A binder for this site on the bacterial chemotaxis protein CheX faced a mixed chemical problem. The surface offered strand backbones for hydrogen bonding, nonpolar side chains to cover, and charged groups that are costly to take out of water without a partner. All structures and binding effects here are model predictions, not experimental findings.

The target sequence was: MNPPPEITASDIIEAITAATHDVFSTMLGLQIEPRGGATEDDSPAAPTSGLIALIGLAGPWTGTGSVSASGDFACRMASALLMAPCDALNENVLDAIGEIANMVIGNVKTSLEDKVGPMGLSTPTVIYGHDFQTRSARIHRWTVVPFVCCSGPVSETLYVQMCLAPNREPGQGNVRAGLQMPQVLTA

The starting binder, 63 residues long, was: MSERKKRLKKIAKELFGPDADVDVYISDALSEEDSRILAEYDGGDDEAIIAAIADYIIEPVEN

Here is the predicted structure of the unmutated complex.
Amino acid sequence: MNPPPEITASDIIEAITAATHDVFSTMLGLQIEPRGGATEDDSPAAPTSGLIALIGLAGPWTGTGSVSASGDFACRMASALLMAPCDALNENVLDAIGEIANMVIGNVKTSLEDKVGPMGLSTPTVIYGHDFQTRSARIHRWTVVPFVCCSGPVSETLYVQMCLAPNREPGQGNVRAGLQMPQVLTA
Amino acid sequence: MSERKKRLKKIAKELFGPDADVDVYISDALSEEDSRILAEYDGGDDEAIIAAIADYIIEPVEN
Repeated sequence: MNPPPEITASDIIEAITAATHDVFSTMLGLQIEPRGGATEDDSPAAPTSGLIALIGLAGPWTGTGSVSASGDFACRMASALLMAPCDALNENVLDAIGEIANMVIGNVKTSLEDKVGPMGLSTPTVIYGHDFQTRSARIHRWTVVPFVCCSGPVSETLYVQMCLAPNREPGQGNVRAGLQMPQVLTA
Repeated sequence: MSERKKRLKKIAKELFGPDADVDVYISDALSEEDSRILAEYDGGDDEAIIAAIADYIIEPVEN
């Protein structure tokens, strides 16, 4: 008999909402609120120009968490974190966005640990550019939570999202890695 | 840029293909606790990074 999964979309939405609000208020001093329309989706969300900060999660459950925003909002978030003006997607801004993603997704994983067990987070990766769109490469359900920040003169949108699935036994490789584990390039 | 970051960036760009107008930035930070769990389940931080990147398809916006 196979019981249903231990976590639900509602569990993930609640964890994302709390983590995002907490990080933005305590670390950035920015008011951010759910925009409504949190959903399960076949694809993650992102603006067509800007960035996506990705963090892998592994443990008894595995998946990917991400934070995506426009370039302008990324600079504003970085300015808040660094307490210094930022107006271009340079390495300081990209590092800051990776750190913000790490804090948000780290809080999400901590909130979920009672149900999914401990998870480790990968080093953040930031994908950034222009005129791009995103889809999920795997048949996974993404939990997508949109937020709006109205603290400044312009409303800014943030997406915080996650997909999670049960993992294989320890030492058997991540369930997601079999098709997506290219041969390591060695010297 | 370190050889590790160069390798990971190359792998990411190959997964996205040549048509996407994006670049990839990889951070330095990894905690010791994350290292242990990632090694146990994923084979390490590099494999976890690749798995997260591989969940995404990045492509140009169509006109």

Each mutant was made from and compared with the template, meaning the best design up to that point. Edits always refer to binder residues.

The first mutant combined D23L and Y56H. On the binder's first strand, D23 had paired backbones with target Y128. On its second, Y56 had packed against target P44, I52, L54, T134 and W142 and hydrogen-bonded to S66. Following these edits, the target was predicted to be bound less well. L23 touched target L94 but lost the pairing, and H56 reached only target L54, T64 and W142. Either the frayed strand or the poorer nonpolar coverage could have been responsible.

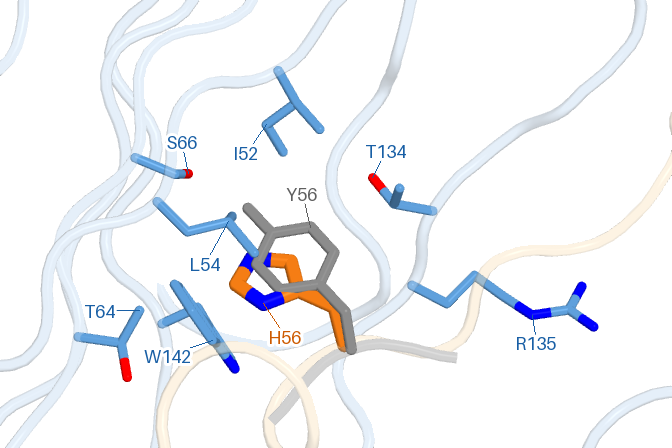
Y56H is shown near target I52, L54 and W142, with the old side chain gray, the new one orange and target residues blue. Each close-up shows one of several predicted models, with close polar atoms joined by dashes; some don't hold up in repeat predictions, and the text doesn't count them.

Next came A20V, at a loop residue with no steady target contact, and D23E, at the residue lying against target Y128. On evaluation, this binder was predicted to bind more strongly, and it became the template. V20 grazed target F132, while E23 kept the same packing and backbone bond. Such small contact changes did not explain the gain.

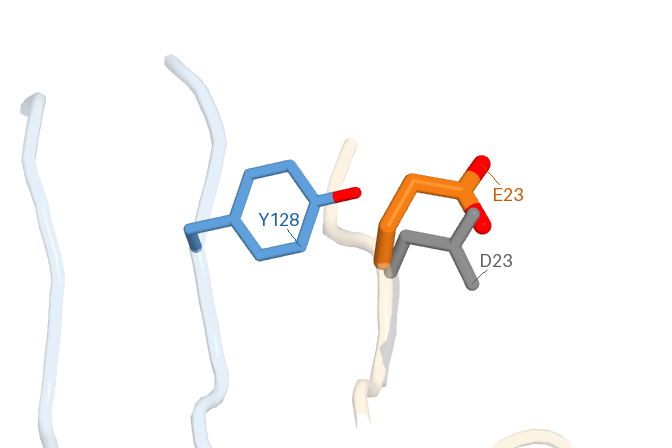
D23E is shown beside target Y128.

A29L, A51Q and Y56M followed. Loop residue A29 had brushed target T123, helical A51 had contacted target R176, and Y56 had occupied the patch around target L54 and W142. The edits improved predicted affinity, and all were carried forward. L29 lightly touched target E99, T123 and P124, and Q51 still packed on R176. M56 kept tyrosine's packing partners without the bond to target S66, and binder D55 gained a hydrogen bond to target H140. Flexible methionine may have fitted the patch more easily, though the credit could not be divided.

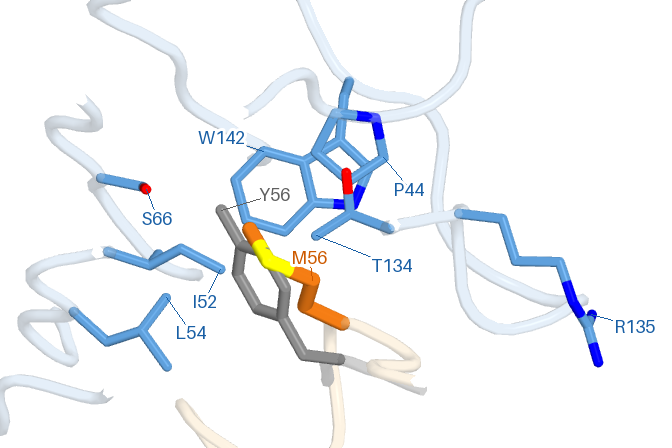
Y56M is shown among target P44, I52, L54, S66 and W142.

Another mutant carried E23D, D45N and M56Y. E23 had lain against target Y128, helical D45 had hydrogen-bonded to target T123, and M56 had covered the L54 patch. The model expected binding to fall. D23 and N45 preserved their contacts, and Y56 regained target S66, but binder D55 lost its bond to target H140 and binder A52 left target T64. The ring may have displaced its neighbors.

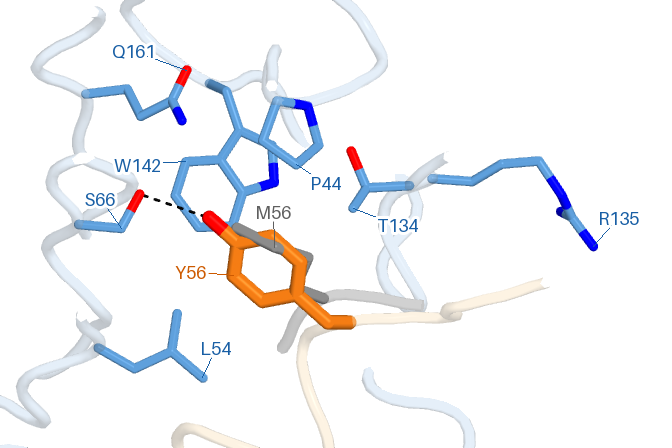
M56Y is shown near target L54, S66 and W142.

E23D, at the Y128 contact, was then paired with E59N. On the second strand, E59 had hydrogen-bonded to target Q133 and formed a salt bridge with R135. The target was predicted to be bound worse than by the template. D23 kept its contacts, but N59 retained only the backbone bond to Q133. A shorter, neutral side chain could not supply the salt bridge, a plausible cost, although E23D may have contributed.

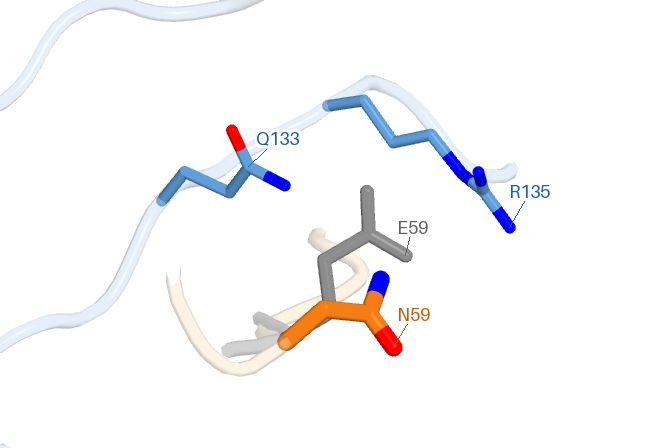
E59N is shown with target Q133 and R135.

Y25M and M56T were tried together. First-strand Y25 had packed on target helix residues E91, L94 and D95 and hydrogen-bonded to D95, while M56 had spanned the L54 patch. This binder was computed to bind more weakly. M25 lost E91 and the hydrogen bond, and T56 reached only target L54 and T134. Both replacements probably covered too little surface.

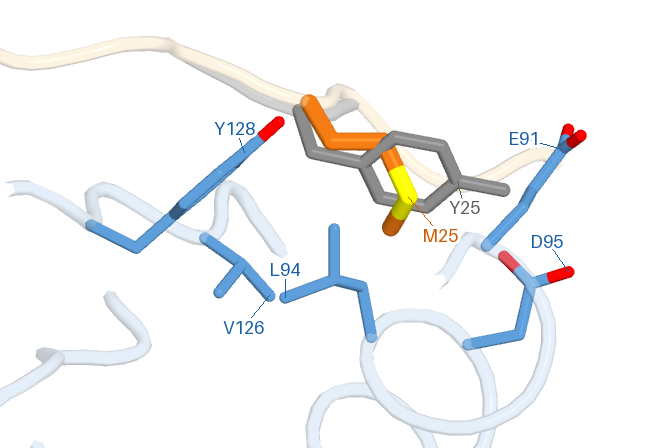
Y25M is shown near target E91, L94 and D95.

The next edits were V22A, Y41R and I57E. V22 had touched target I127, Y128 and F132, helical Y41 had rested on target A58, G59, P60 and P170, and I57 had run along target R135 to A137. Predicted affinity weakened. A22 kept only F132, R41 had no steady partner, and E57 traded some packing for a salt bridge to R135. The added charge pair apparently did not repay the lost packing.

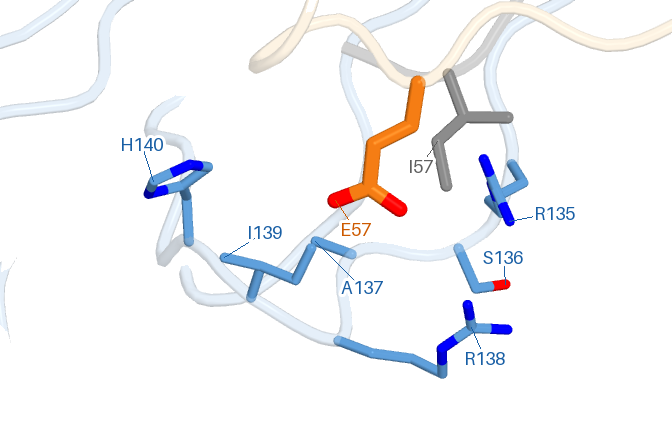
I57E is shown alongside target R135, S136 and A137.

L15N changed a first-helix residue without steady target contact, and E62W a tail residue that grazed target Q133. For this pair, the model expected binding to hold, and the template was retained. Neither new side chain engaged the target consistently, suggesting that both positions were peripheral.

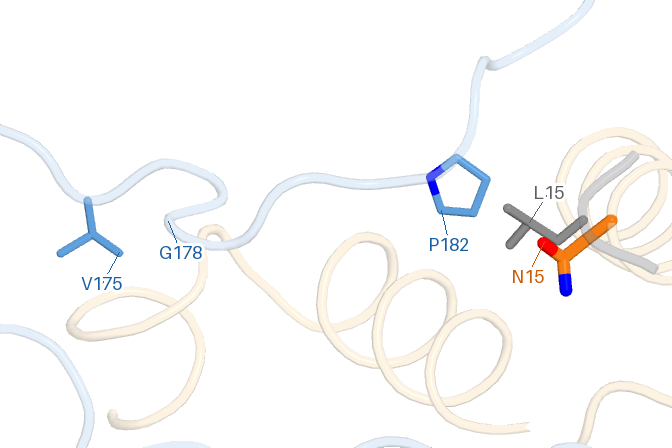
L15N is shown with target V175, G178 and P182.

E23I and L38F altered the contact with target Y128 and a second-helix residue packed on target G120, L121 and S122. Following these edits, the target was predicted to be bound far worse. I23 kept its contacts and F38 added target A58, while binder V22 lost target F132. The ring may have crowded the target loop, or position 23 may have needed its acid, but the contacts did not account for so large a drop.

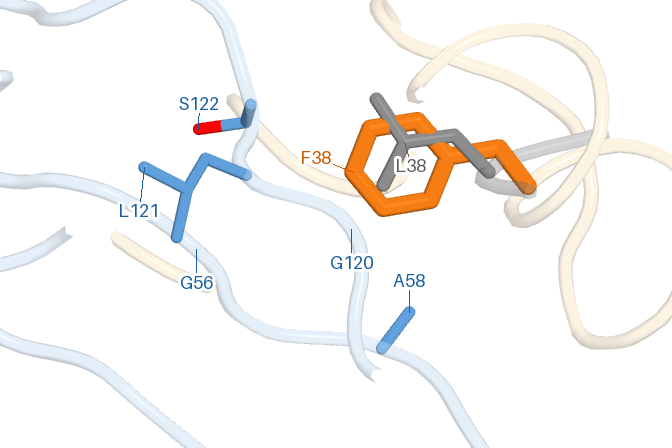
L38F is shown near target A58, G120, L121 and S122.

M56Y, in the L54 patch, was next combined with E62K, at the faint contact with target Q133. This binder was predicted to bind more weakly. K62 found no steady partner. Y56 bonded to target S66, but binder A52 and D55 again lost packing on target T64, and D55 its bond to H140. Since position 62 had seemed tolerant, tyrosine was the likelier cause.

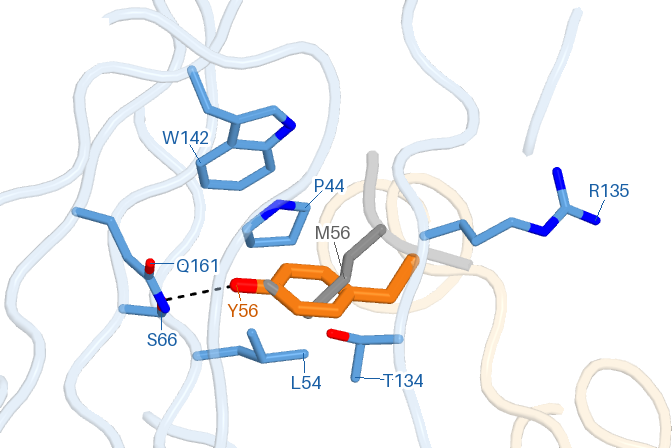
M56Y is shown with target P44, L54, S66 and W142.

V22L, I50L and I58D came together. V22 and second-strand I58 had both packed on target I127 and F132, with I58 also reaching target I52, while I50 had lacked a steady contact. The edits greatly weakened predicted affinity. The binder shifted, leaving L22 on target I127 alone, L50 on M181 and D58 on A137. Putting a charge into a nonpolar cluster was a likely cause, though it was not tested alone.

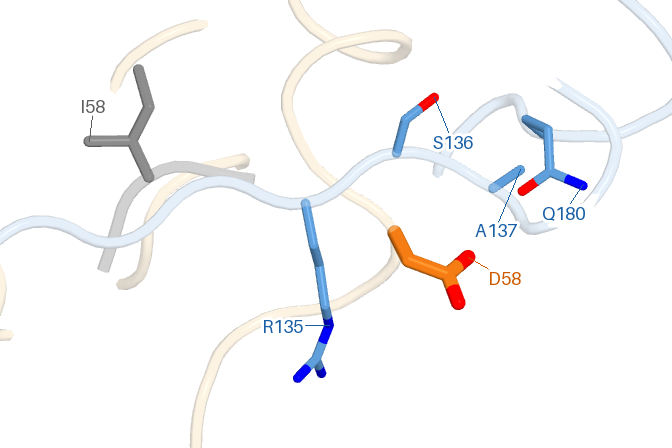
I58D is shown near target R135, S136 and A137, with the old binder laid onto the new pose.

Y25I and I53V replaced the tyrosine against target E91, L94 and D95 and a third-helix residue on target L54 and T125. The model expected binding to fall. I25 kept L94 and its backbone bond to target V126, and V53 kept only T125. Like methionine, isoleucine could not hydrogen-bond to D95, which suggested that tyrosine's reach and hydroxyl were useful.

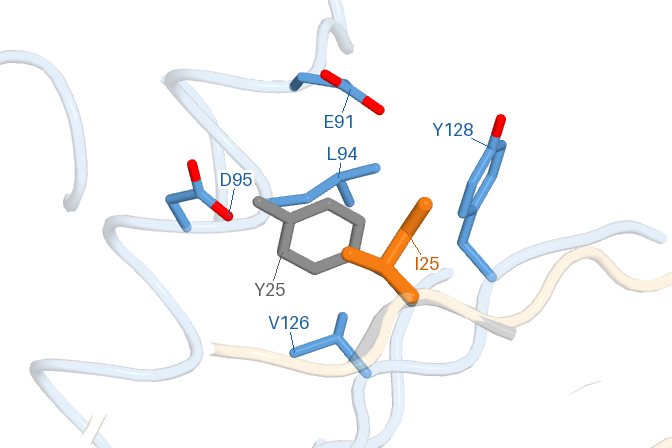
Y25I is shown near target E91, L94, D95 and V126.

Y25R, L38T and E40R changed that same tyrosine, the leucine on target G120 to S122, and a residue that skimmed target G171. The target was predicted to be bound far worse. The binder took a different pose: R25 had no steady contact, T38 paired with target Y128, and R40 formed salt bridges with target E91 and D95. Losing two packing side chains together probably unseated the original arrangement.

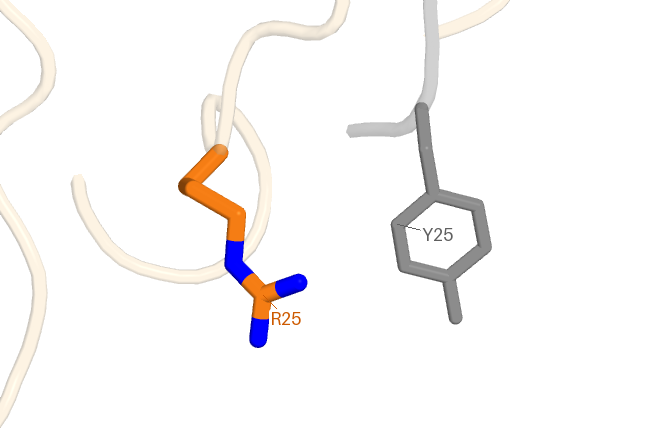
Y25R is shown with the old binder laid onto the new pose and no target residue close enough to draw.

L15I and F16I both fell in the first helix, where L15 had no steady partner and F16 had packed on target I127. This binder was predicted to bind more strongly and became the template. I15 remained unengaged and I16 still touched I127. A more compact side chain may have sat better there, but the unchanged contacts left the gain unexplained.

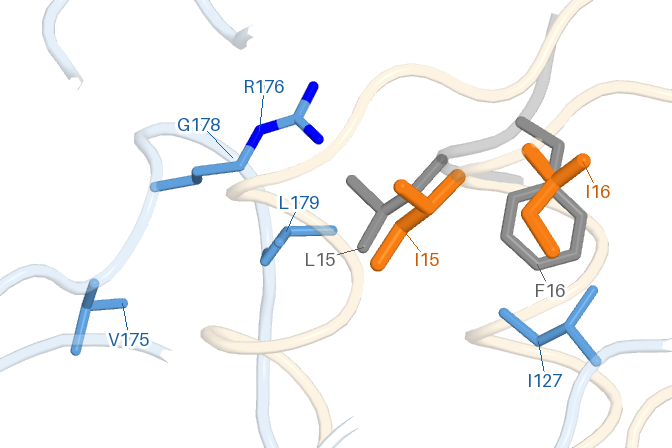
L15I and F16I are shown with target I127, V175 and L179.

I15L, at that unengaged position, was then joined with M56Y in the L54 patch. Predicted affinity weakened. L15 made no steady contact, and Y56 bonded to target S66 but lost P44. Once more, binder A52 left target T64 and binder D55 left target H140. The repetition supported the inference that tyrosine disturbed its surroundings more than its hydrogen bond was worth.

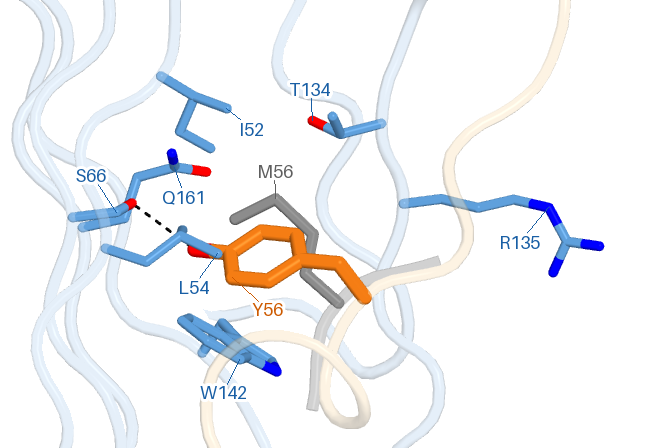
M56Y is shown among target I52, L54, S66 and W142.

D21S and E23M removed two acids whose backbones had paired with target H130 and Y128, respectively. The model expected binding to fall. M23 kept its contacts, but S21 lost the backbone bond and only brushed target G129 and H130. The start of the strand may have loosened, and the role of charge remained uncertain.

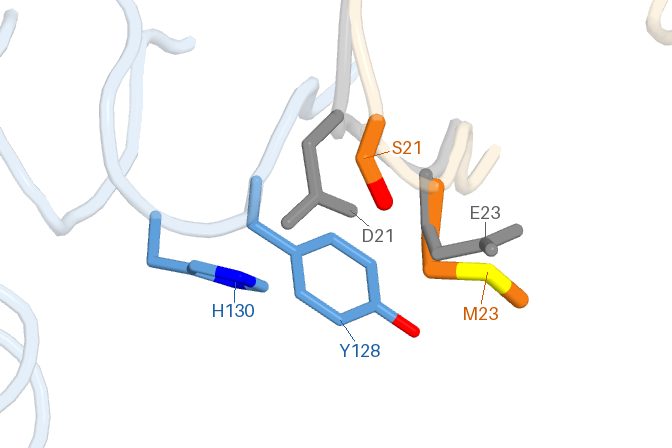
E23M and D21S are shown beside target Y128 and H130.

I37L changed a helical residue on target M119 and G120, and V61A a tail residue on target T48, D131 and F132. The target was predicted to be bound about as well as by the template, which stayed. L37 kept both partners, and A61 lost T48 but preserved its backbone bond to D131. Both positions seemed to tolerate modest nonpolar changes.

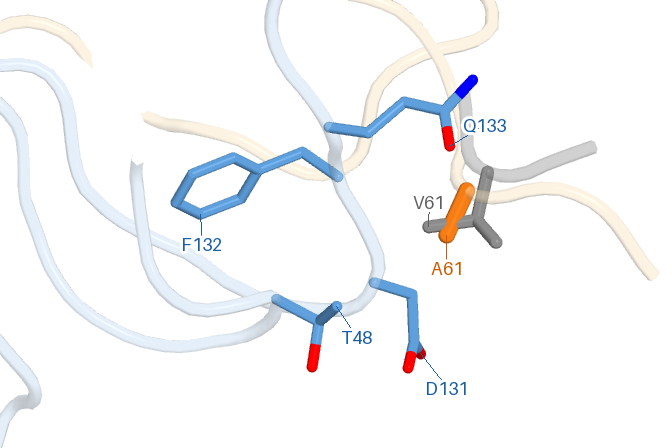
V61A is shown near target T48, D131 and F132.

I15L, Q51A and D55E were also combined. I15 had lacked a steady partner, Q51 had grazed target T64 and R176, and D55 had hydrogen-bonded to target T64 and H140. This binder was predicted to bind about as strongly as the template and did not replace it. L15 touched target P182 and A51 packed on R176. E55 lost the T64 bond but kept H140 and reached target C163, so small gains and losses may have balanced.

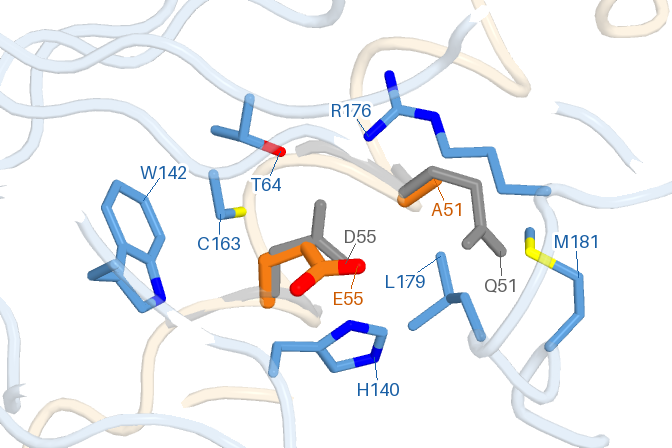
D55E and Q51A are shown with target T64, H140, C163 and R176.

The best design overall carried L15I, F16I, A20V, D23E, A29L, A51Q and Y56M. It was predicted to bind far better than the start, with a confidently modelled interface.

Its sequence was: MSERKKRLKKIAKEIIGPDVDVEVYISDLLSEEDSRILAEYDGGDDEAIIQAIADMIIEPVEN

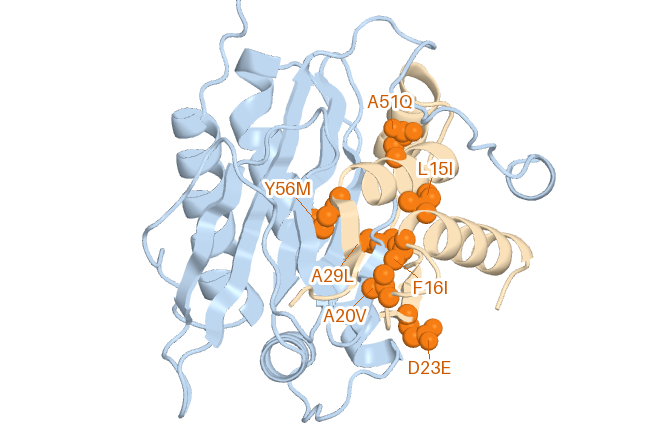
The final complex is shown with the target pale blue, the binder pale orange and side chains that differ from the start as orange spheres.

The predictions favored a binder whose two strands paired with the target backbone, one along P124 to H130 and the other along D131 to A137. On the first, they favored V22, glutamate at 23 and a tyrosine at 25 able to reach target D95. On the second, they favored flexible, nonpolar M56 against target L54 and W142, nonpolar I57 and I58, and E59 opposite target R135. The helices contributed I16, L38 and Y41 for packing, D45 for hydrogen bonds to target T123, and an acid at 55 beside target H140. Binder positions 15, 37, 51, 61 and 62 appeared more forgiving.

Because edits came in groups, most of these preferences remained inferences, with methionine over tyrosine at 56 the best supported. The predictions argued against rings or short polar side chains at 56, replacing Y25 or L38, and charges in place of packing residues such as Y41 and I58, even when a mutant gained a hydrogen bond or salt bridge in exchange.